A minibinder for a heavy metal-binding domain-containing protein from Hamadaea

A protein surface that mixes hydrocarbon with charge sets a binder two tasks: to shield the nonpolar groups from water, and to leave the polar ones either solvated or suitably paired. This site on a heavy metal-binding domain-containing protein from Hamadaea poses both. Its helices present phenylalanine, leucine and valine alongside arginine and glutamate, while its strands add a proline, a tryptophan and several polar groups.

The target sequence, which may be one domain of the protein: MSESAKGVGRRRVPTMMIGRAPVMALPAGVVVVTTDEIAGYAPDVILGLVVGVAPHSTSPFKEGLRSVFDGHGVDDAVRVRLMMRSRAEAIERMAAHARDIGADAVLGMRFDHRQVTDGWAEVCAYGTAVRTIRISRRRL

The starting binder, of 67 residues: SEGFTEEELEQFVEVFQEIMEDMFENGGKGLSEEMLEKLRDLLSPDSPLSEQVREKLRKFVDHLQNQ

Structure prediction before any mutation:
């Protein structure tokens, strides 16, 4: 069921195309979603579980940050950014795992957090790695 | 002295994340010798980090080493 690429293969395609290509591509070239589906695509091959793990500081590091910044809100901004970076790193590592096994997407992505020590947690991103195929019958 | 610019916030977070990862790989038992050497360079006047970022990082590292 191929066909929609006639005459377009010679041109650069815009980075984001809604409804026909991955809407949000990660640097690893893998689309990650929390849903079981990507509009316009179906799973062709289920490749299995993929996982990415990153460290995340917890309350004891928060106290050290408060001590250094004297509570003027910078410590909270740092903490929020660190949390966001840890989650992004976990996603990137999961996506790299997916790419390495031949996936072009991860479905049903979730986070899980596990306390490792008093000062540390692991941020885990996991999901189902798939290779997709474009659906010839469009959904509108 | 209390406020970071967006660039200073990014600088601090970048180095802090490296510290976190080093300590995590070292079993939470403190900074590796490799990280301590890197921090010495990053905290020097020749570093691309702003003076305010270096001051806050130095205090934070001192806090960690006194745990």
């Amino acid at each position: 069921m191929s066909e929609s690429a006639k005459g377009v293969g010679r041109r650069r395609v815009p980075t984001m195309m809604i409804g026909r290509a991955p809407v949000m591509a990660l640097p690893a070239g893998v689309v990650v979603v929390t849903t079981d589906e990507i509009a316009g695509y179906a799973p062709d091959v289920i490749l299995g579980l993929v996982v990415g793990v990153a460290p995340h500081s917890t309350s004891p590091f928060k106290e050290g940050l408060r001590s250094v910044f004297d509570g003027h809100g910078v410590d909270d901004a740092v903490r929020v950014r660190l949390m966001m970076r840890s989650r992004a790193e976990a996603i990137e590592r999961m996506a790299a795992h997916a790419r390495d096994i031949g996936a072009d997407a991860v479905l049903g992505m979730r986070f899980d957090h596990r306390q490792v020590t008093d000062g540390w947690a692991e941020v885990c991103a996991y999901g189902t790695a798939v290779r997709t195929i474009r659906i010839s019958r469009r959904r509108l | 002295s209390e406020g970071f610019t967006e660039e200073e916030l990014e600088q601090f977070v970048e180095v802090f994340q490296e510290i976190m990862e080093d300590m995590f790989e070292n079993g939470g038992k403190g900074l590796s010798e490799e990280m301590l050497e890197k921090l010495r360079d990053l905290l020097s006047p020749d570093s691309p980090l702003s003076e305010q970022v270096r001051e806050k990082l130095r205090k934070f590292v001192d806090h960690l080493q006194n745990q």

All structures here are models, and the effects on binding are computed estimates that no experiment has tested.

At the start, helix 1 of the binder lays L9, F12, V13 and F16 against the target's helices, and extends M20, M23 and F24 toward its strands. Binder E6 and E10 pair with target arginines. From helix 3, binder K56, K59, F60 and H63 cover the target between F61 and F69. Each round makes one or more replacements in the binder and is judged against the reference, the best design up to that point.

Round 1. F4Q, L9E, M20L and L64I together rank lower than the starting design, which remains the reference. The variant cannot be placed reliably on the target, so only the former contacts are known. Binder F4, in a loop, rests on target F69 and V74, and L9 on target A77, V78 and R81. Making both polar plausibly weakens this largely hydrophobic contact, but the well-surrounded M20 also changes, and no single replacement can be blamed.

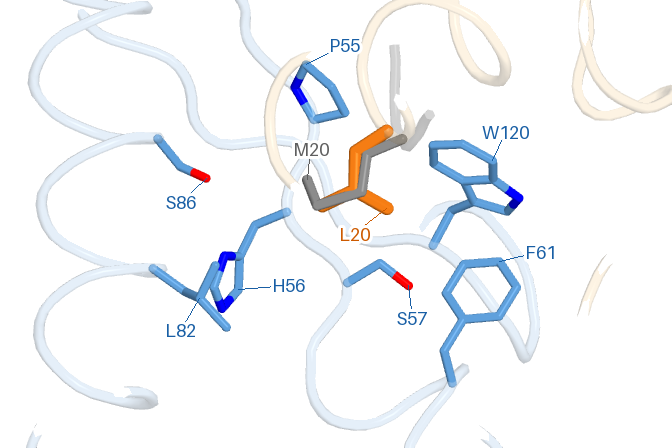
M20L near target H56, S57, F61 and W120, with the old side chain in gray, the new one in orange and target residues in blue. In every panel, a dashed line is a polar contact in that particular model; the description keeps to bonds found in a majority of the models.

Round 2. F24Y increases predicted affinity and is carried forward in a new reference. This helix 1 ring lies against target P55 and W120 both before and after the replacement. Tyrosine also reaches target E122 and forms a hydrogen bond with it. The likely advantage is that the hydroxyl finds a carboxylate partner while the ring preserves the nonpolar contact.

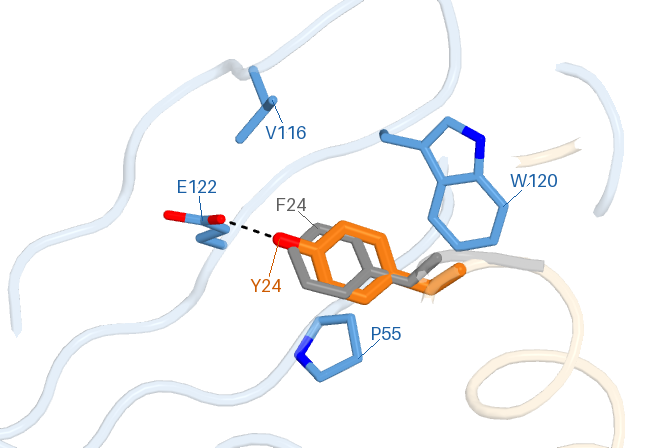
F24Y with target P55, V116, W120 and E122.

Round 3. M20Q leaves the rank about the same and is not kept. Like methionine, glutamine fits among target H56, S57, F61 and W120, and its amide adds hydrogen bonds to the backbone of target P55 and S57. An amide must shed water to enter such a site, and the new bonds may do little more than repay that cost.

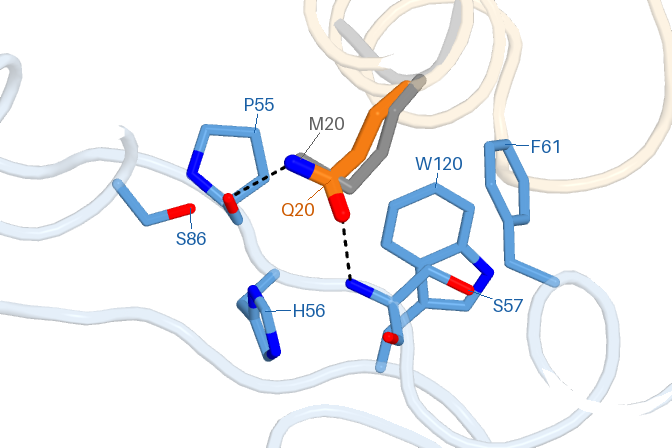
M20Q among target P55, H56, S57, F61 and W120.

Round 4. With E14D, predicted affinity is essentially unchanged, and the reference stands. The helix 1 glutamate only grazes target R85, whereas aspartate forms a salt bridge with it. Ion pairs at a protein surface compete with water and often yield little net energy, which may be the case here.

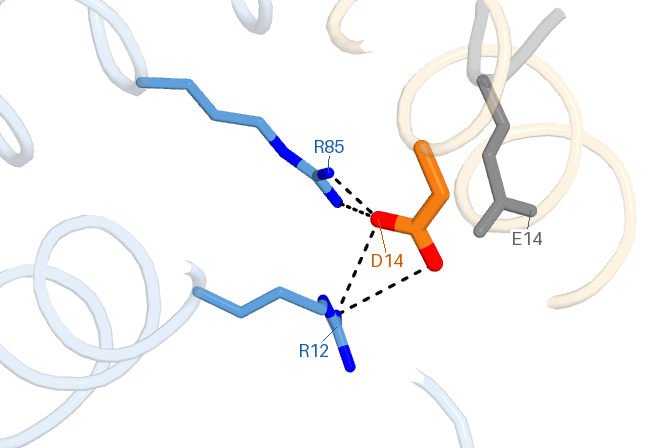
E14D with target R12 and R85.

Round 5. Q17E ranks worse and is discarded. Glutamine, on helix 1, lies against target R85. Glutamate keeps that contact and adds a salt bridge, but it also brings a negative charge close to target E89. Elsewhere, binder M20 loses its packing with target H56, and binder Y24 with target E122. Repulsion and loosened packing appear to outweigh the new ion pair.

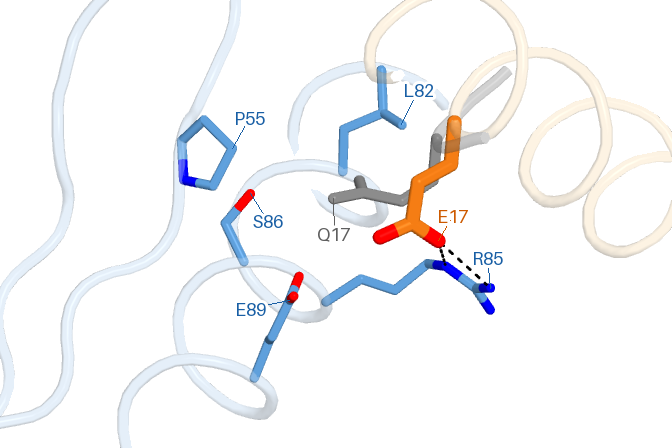
Q17E beside target L82, R85, S86 and E89.

Round 6. M23E ranks about level with the reference and is not adopted. Either side chain reaches from helix 1 to target F61 and W120, glutamate presumably through its methylene groups. Other contacts shift: target L82 meets binder M20 instead of V13, M20 leaves target H56, and binder H63 loses a hydrogen bond to the backbone of target G64. Methionine itself seems dispensable at position 23.

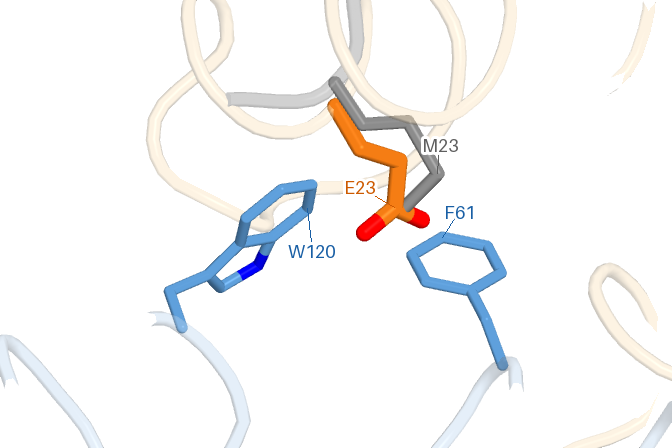
M23E against target F61 and W120.

Round 7. F16Y makes no appreciable difference to predicted affinity, so phenylalanine stays. Both rings project from helix 1 onto target F61, L65 and L82. The added hydroxyl gains no hydrogen bond among these nonpolar residues, which may explain the lack of benefit. Binder F12 and V13 lose touch with target V78 at no evident cost.

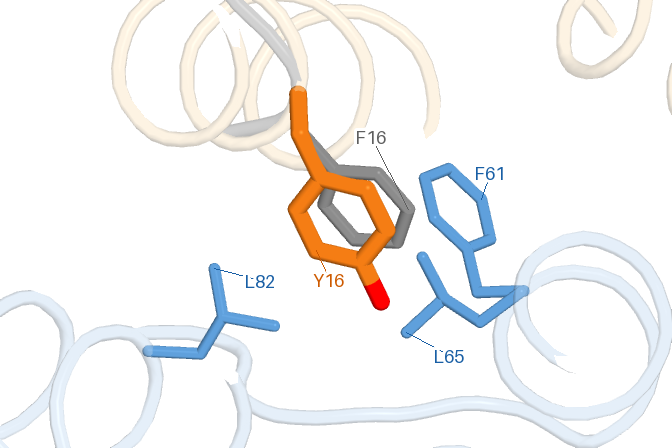
F16Y with target F61, L65 and L82.

Round 8. The combination of E21Y, Y24V, F60T and L64W ranks much like the reference and is set aside. Valine retains target P55 and W120 but gives up the bond to E122, while the new Y21 rests on target P55 and E89. On helix 3, threonine loses the contacts of F60 with target F61 and G64, and W64 meets target F61 as leucine does. Gains and losses may cancel, though their separate sizes are unknown.

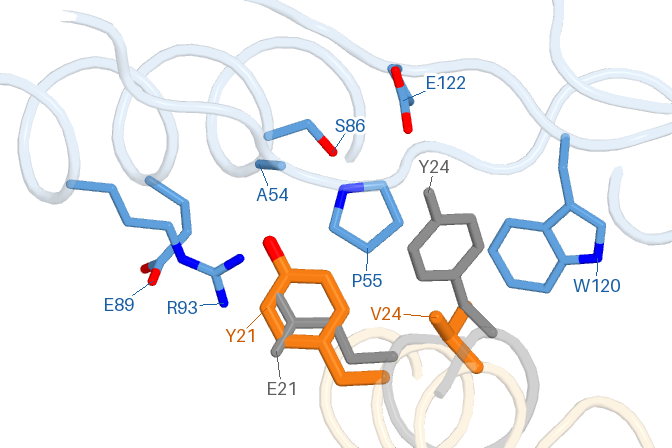
Y24V and E21Y near target P55, E89, R93, W120 and E122.

Round 9. Predicted affinity decreases with Y24M, and tyrosine is retained. Methionine still covers target P55 and W120, but neither touches E122 nor bonds to it. This isolated replacement supports a contribution from the tyrosine hydrogen bond, although a flexible chain may also cost more to immobilize than a ring. The accompanying replacements in round 8 may mask a similar loss.

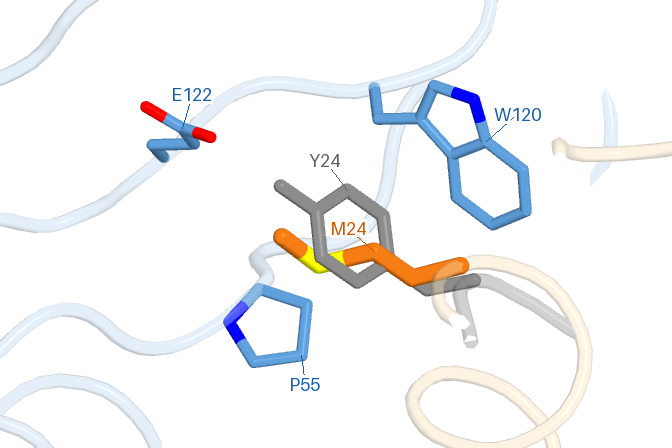
Y24M with target P55, W120 and E122.

Round 10. Q17L has little effect on the rank and is not carried forward. Leucine keeps the contact with target R85 and extends to L82. Meanwhile, target R85 gains a salt bridge with binder E14 and loses its packing with binder V13. Position 17 apparently does not need an amide, but this modest addition of nonpolar contact brings no net reward.

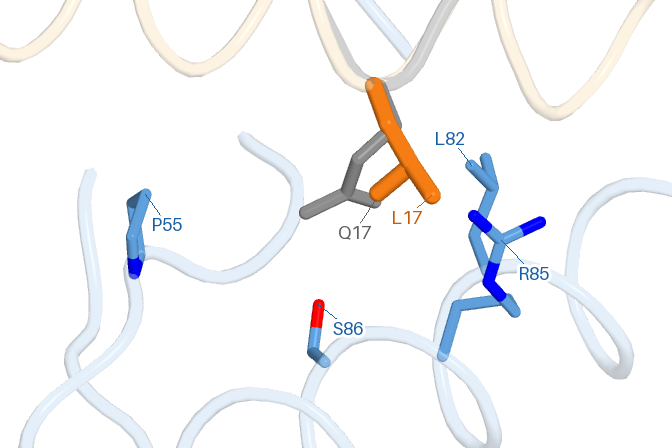
Q17L beside target P55, L82, R85 and S86.

Round 11. E10D, F16V, Y24I and L64K jointly leave predicted affinity about where it is, and the reference holds. Aspartate pairs with target R81 but no longer R85, valine loses target L65, isoleucine loses target E122, and lysine leaves target F61. Binder F60 now reaches target L65, perhaps filling in for the ring removed at position 16. The contacts do not fully explain why so many losses are tolerated.

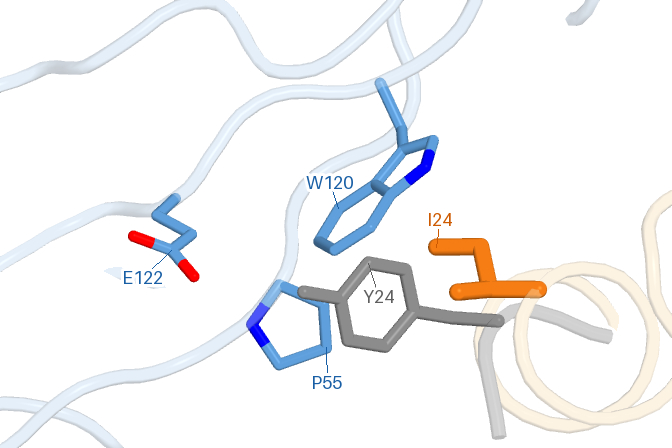
Y24I with target P55, W120 and E122.

Round 12. A variant bearing S1M, E6R, Q17M and H63E ranks lower and is dropped. Its bound arrangement is uncertain. In the reference, binder E6 pairs with target R81, and binder H63 lies against target E63 and G64. The replacements could therefore set arginine beside arginine and glutamate beside glutamate, but repulsion remains a conjecture when four positions change at once.

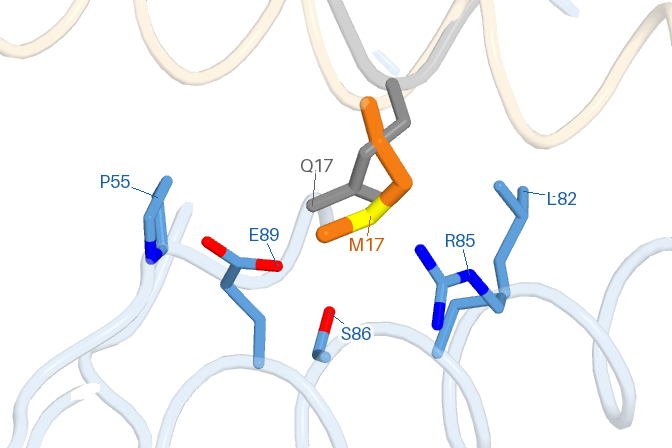
Q17M near target L82, R85, S86 and E89.

Round 13. F12L, E14K, Y24F and F60N together rank far worse, and none is kept. No dependable model of the complex emerges. Two rings are removed from the hydrophobic surface: binder F12, which covers target L65, F69 and V78, and binder F60, which covers target F61 and G64. The hydroxyl that bonds to target E122 also goes, and a lysine appears near target R85. Any of these could contribute.

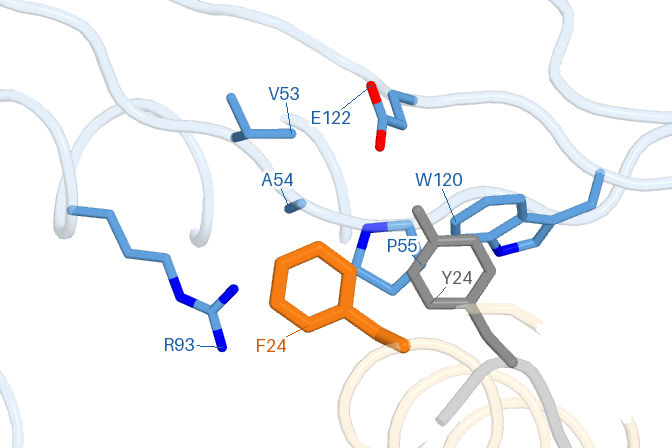
Y24F near target P55, R93, W120 and E122.

Round 14. Q17Y produces a large increase in predicted affinity and enters the reference. Where glutamine meets only target R85, tyrosine spreads over L82, R85, S86 and E89. Binder E14 takes over from E10 as the salt-bridge partner of target R85, binder M20 gains target L82, and binder V13 loses both L82 and R85. A broad, neutral ring probably suits this stretch of helix because it covers more than leucine does, without the charge that glutamate brings near target E89.

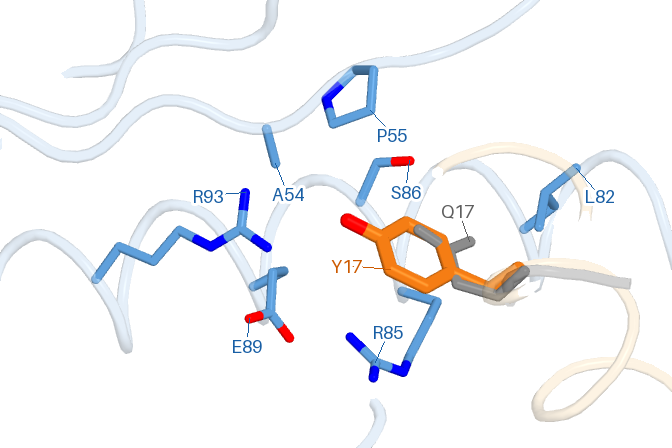
Q17Y with target L82, R85, S86 and E89.

Round 15. With E2N, F16A, M20Q and H63F, the design ranks higher, and all four pass into the reference. Binder Q20 bonds to the backbone of target P55 and S57, and now also to S86. Binder F63 spans target E63, G64 and S67, where histidine meets only G64. Alanine at 16 retains only target L82, but binder F60 and L64 pick up target L65 and F61, respectively. In the loop, N2 leaves target H72 and scarcely reaches V74. A smaller residue at 16 may let helix 3 settle closer, yet the credit belongs to the set, since M20Q alone is neutral in round 3.

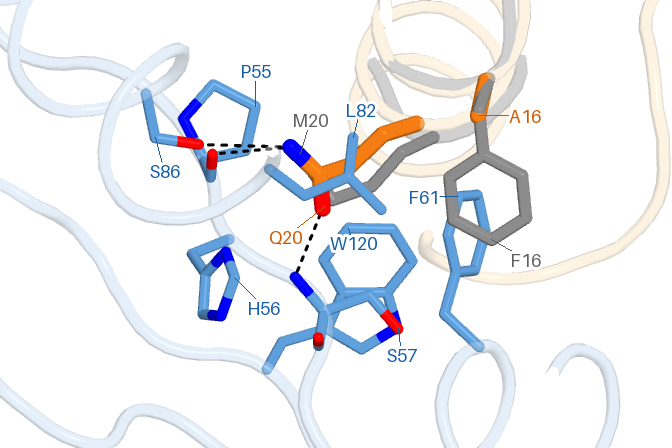
M20Q and F16A among target P55, S57, F61, L82, S86 and W120.

Round 16. K59Q ranks on a par with the reference, which keeps its lysine. Both side chains lean from helix 3 onto target V68. That contact probably depends on the methylene groups they share, leaving the terminal charge with little to do.

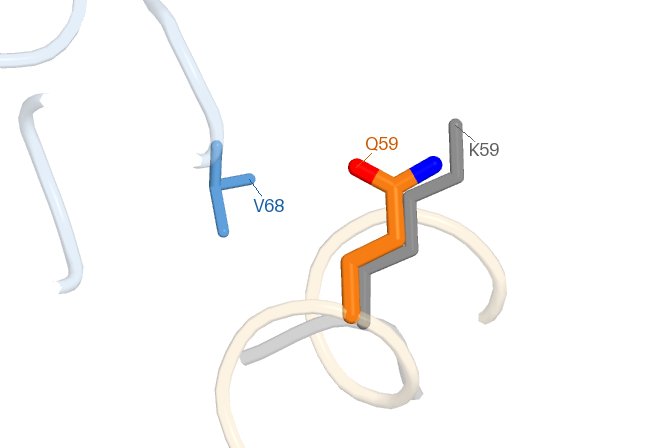
K59Q beside target V68.

Round 17. Predicted affinity holds roughly steady with E6R, which is not adopted. The helix 1 glutamate forms a salt bridge with target R81, whereas arginine makes no persistent contact with the target. The ion pair seems to be worth little. This also cautions against blaming E6R alone for round 12, although the surrounding sequence differs.

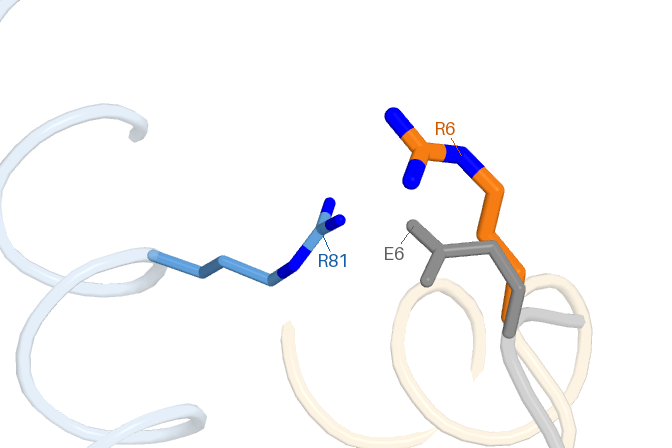
E6R with target R81.

Round 18. F63I yields about the same rank, and the reference is unchanged. Phenylalanine lies across target E63, G64 and S67, while isoleucine merely brushes G64, S67 and V68. The broader contact of the ring thus appears unnecessary, making it unlikely to be the sole source of the gain in round 15.

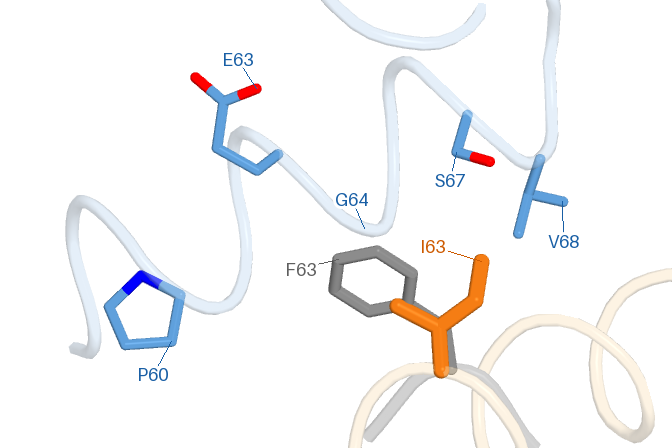
F63I near target E63, G64, S67 and V68.

Round 19. E6L neither clearly increases nor decreases predicted affinity, and glutamate remains. Leucine exchanges the salt bridge with target R81 for a glancing contact, and binder Y17 loses its packing against target L82. With acidic, basic and nonpolar residues ranking alike, position 6 probably contributes little to recognition.

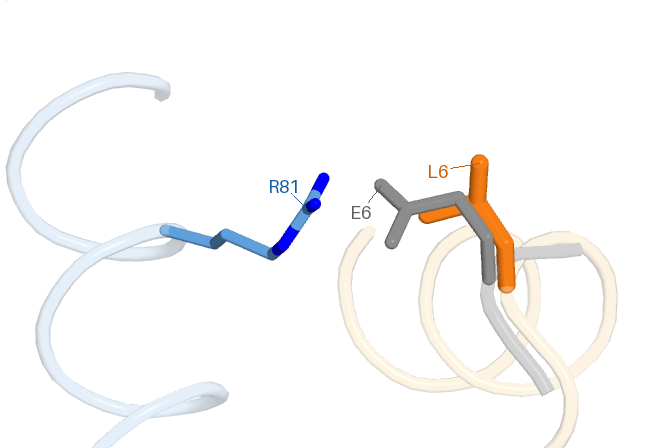
E6L beside target R81.

The best design overall is the reference established in round 15. It carries E2N, F16A, Q17Y, M20Q, F24Y and H63F, ranks far higher than the start, and has a confidently predicted interface.

Its sequence: SNGFTEEELEQFVEVAYEIQEDMYENGGKGLSEEMLEKLRDLLSPDSPLSEQVREKLRKFVDFLQNQ

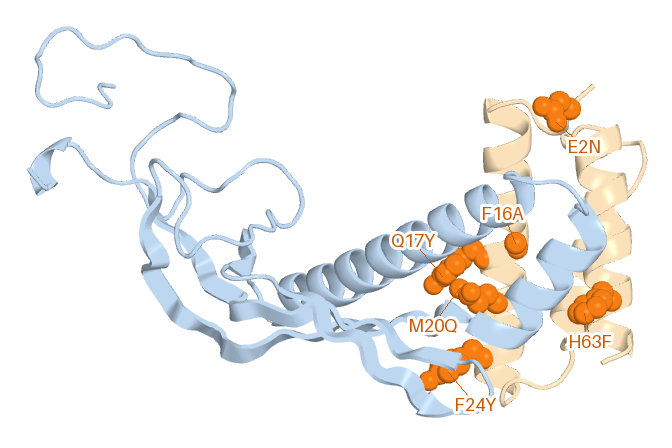
The whole final complex, with the target in pale blue, the binder in pale orange and the side chains that differ from the start as orange spheres.

The predictions most clearly favor two tyrosines on binder helix 1. Position 17 calls for a broad, uncharged ring that lies along target L82, R85, S86 and E89. Position 24 does best with a ring that covers target P55 and W120 and offers a hydroxyl to E122. Between them, glutamine at 20 can satisfy the target backbone and S86, although it accompanies a gain only in a set that also includes alanine at 16.

The favored design also covers the nonpolar surface of target F61, L65, V68, F69, V78 and L82 with binder F4, L9, F12, V13, F60 and L64, none of which is tested alone. Positions 6, 14, 16, 23, 59 and 63 each tolerate at least one single replacement, and adding a salt bridge to target R85 or removing one from R81 counts for little in itself. The predictions argue against a negative charge at 17, near target E89, and against methionine at 24. More tentatively, they disfavor making several hydrophobic contact residues smaller or more polar at once, as in the variants that alter binder F4 with L9, or F12 with F60.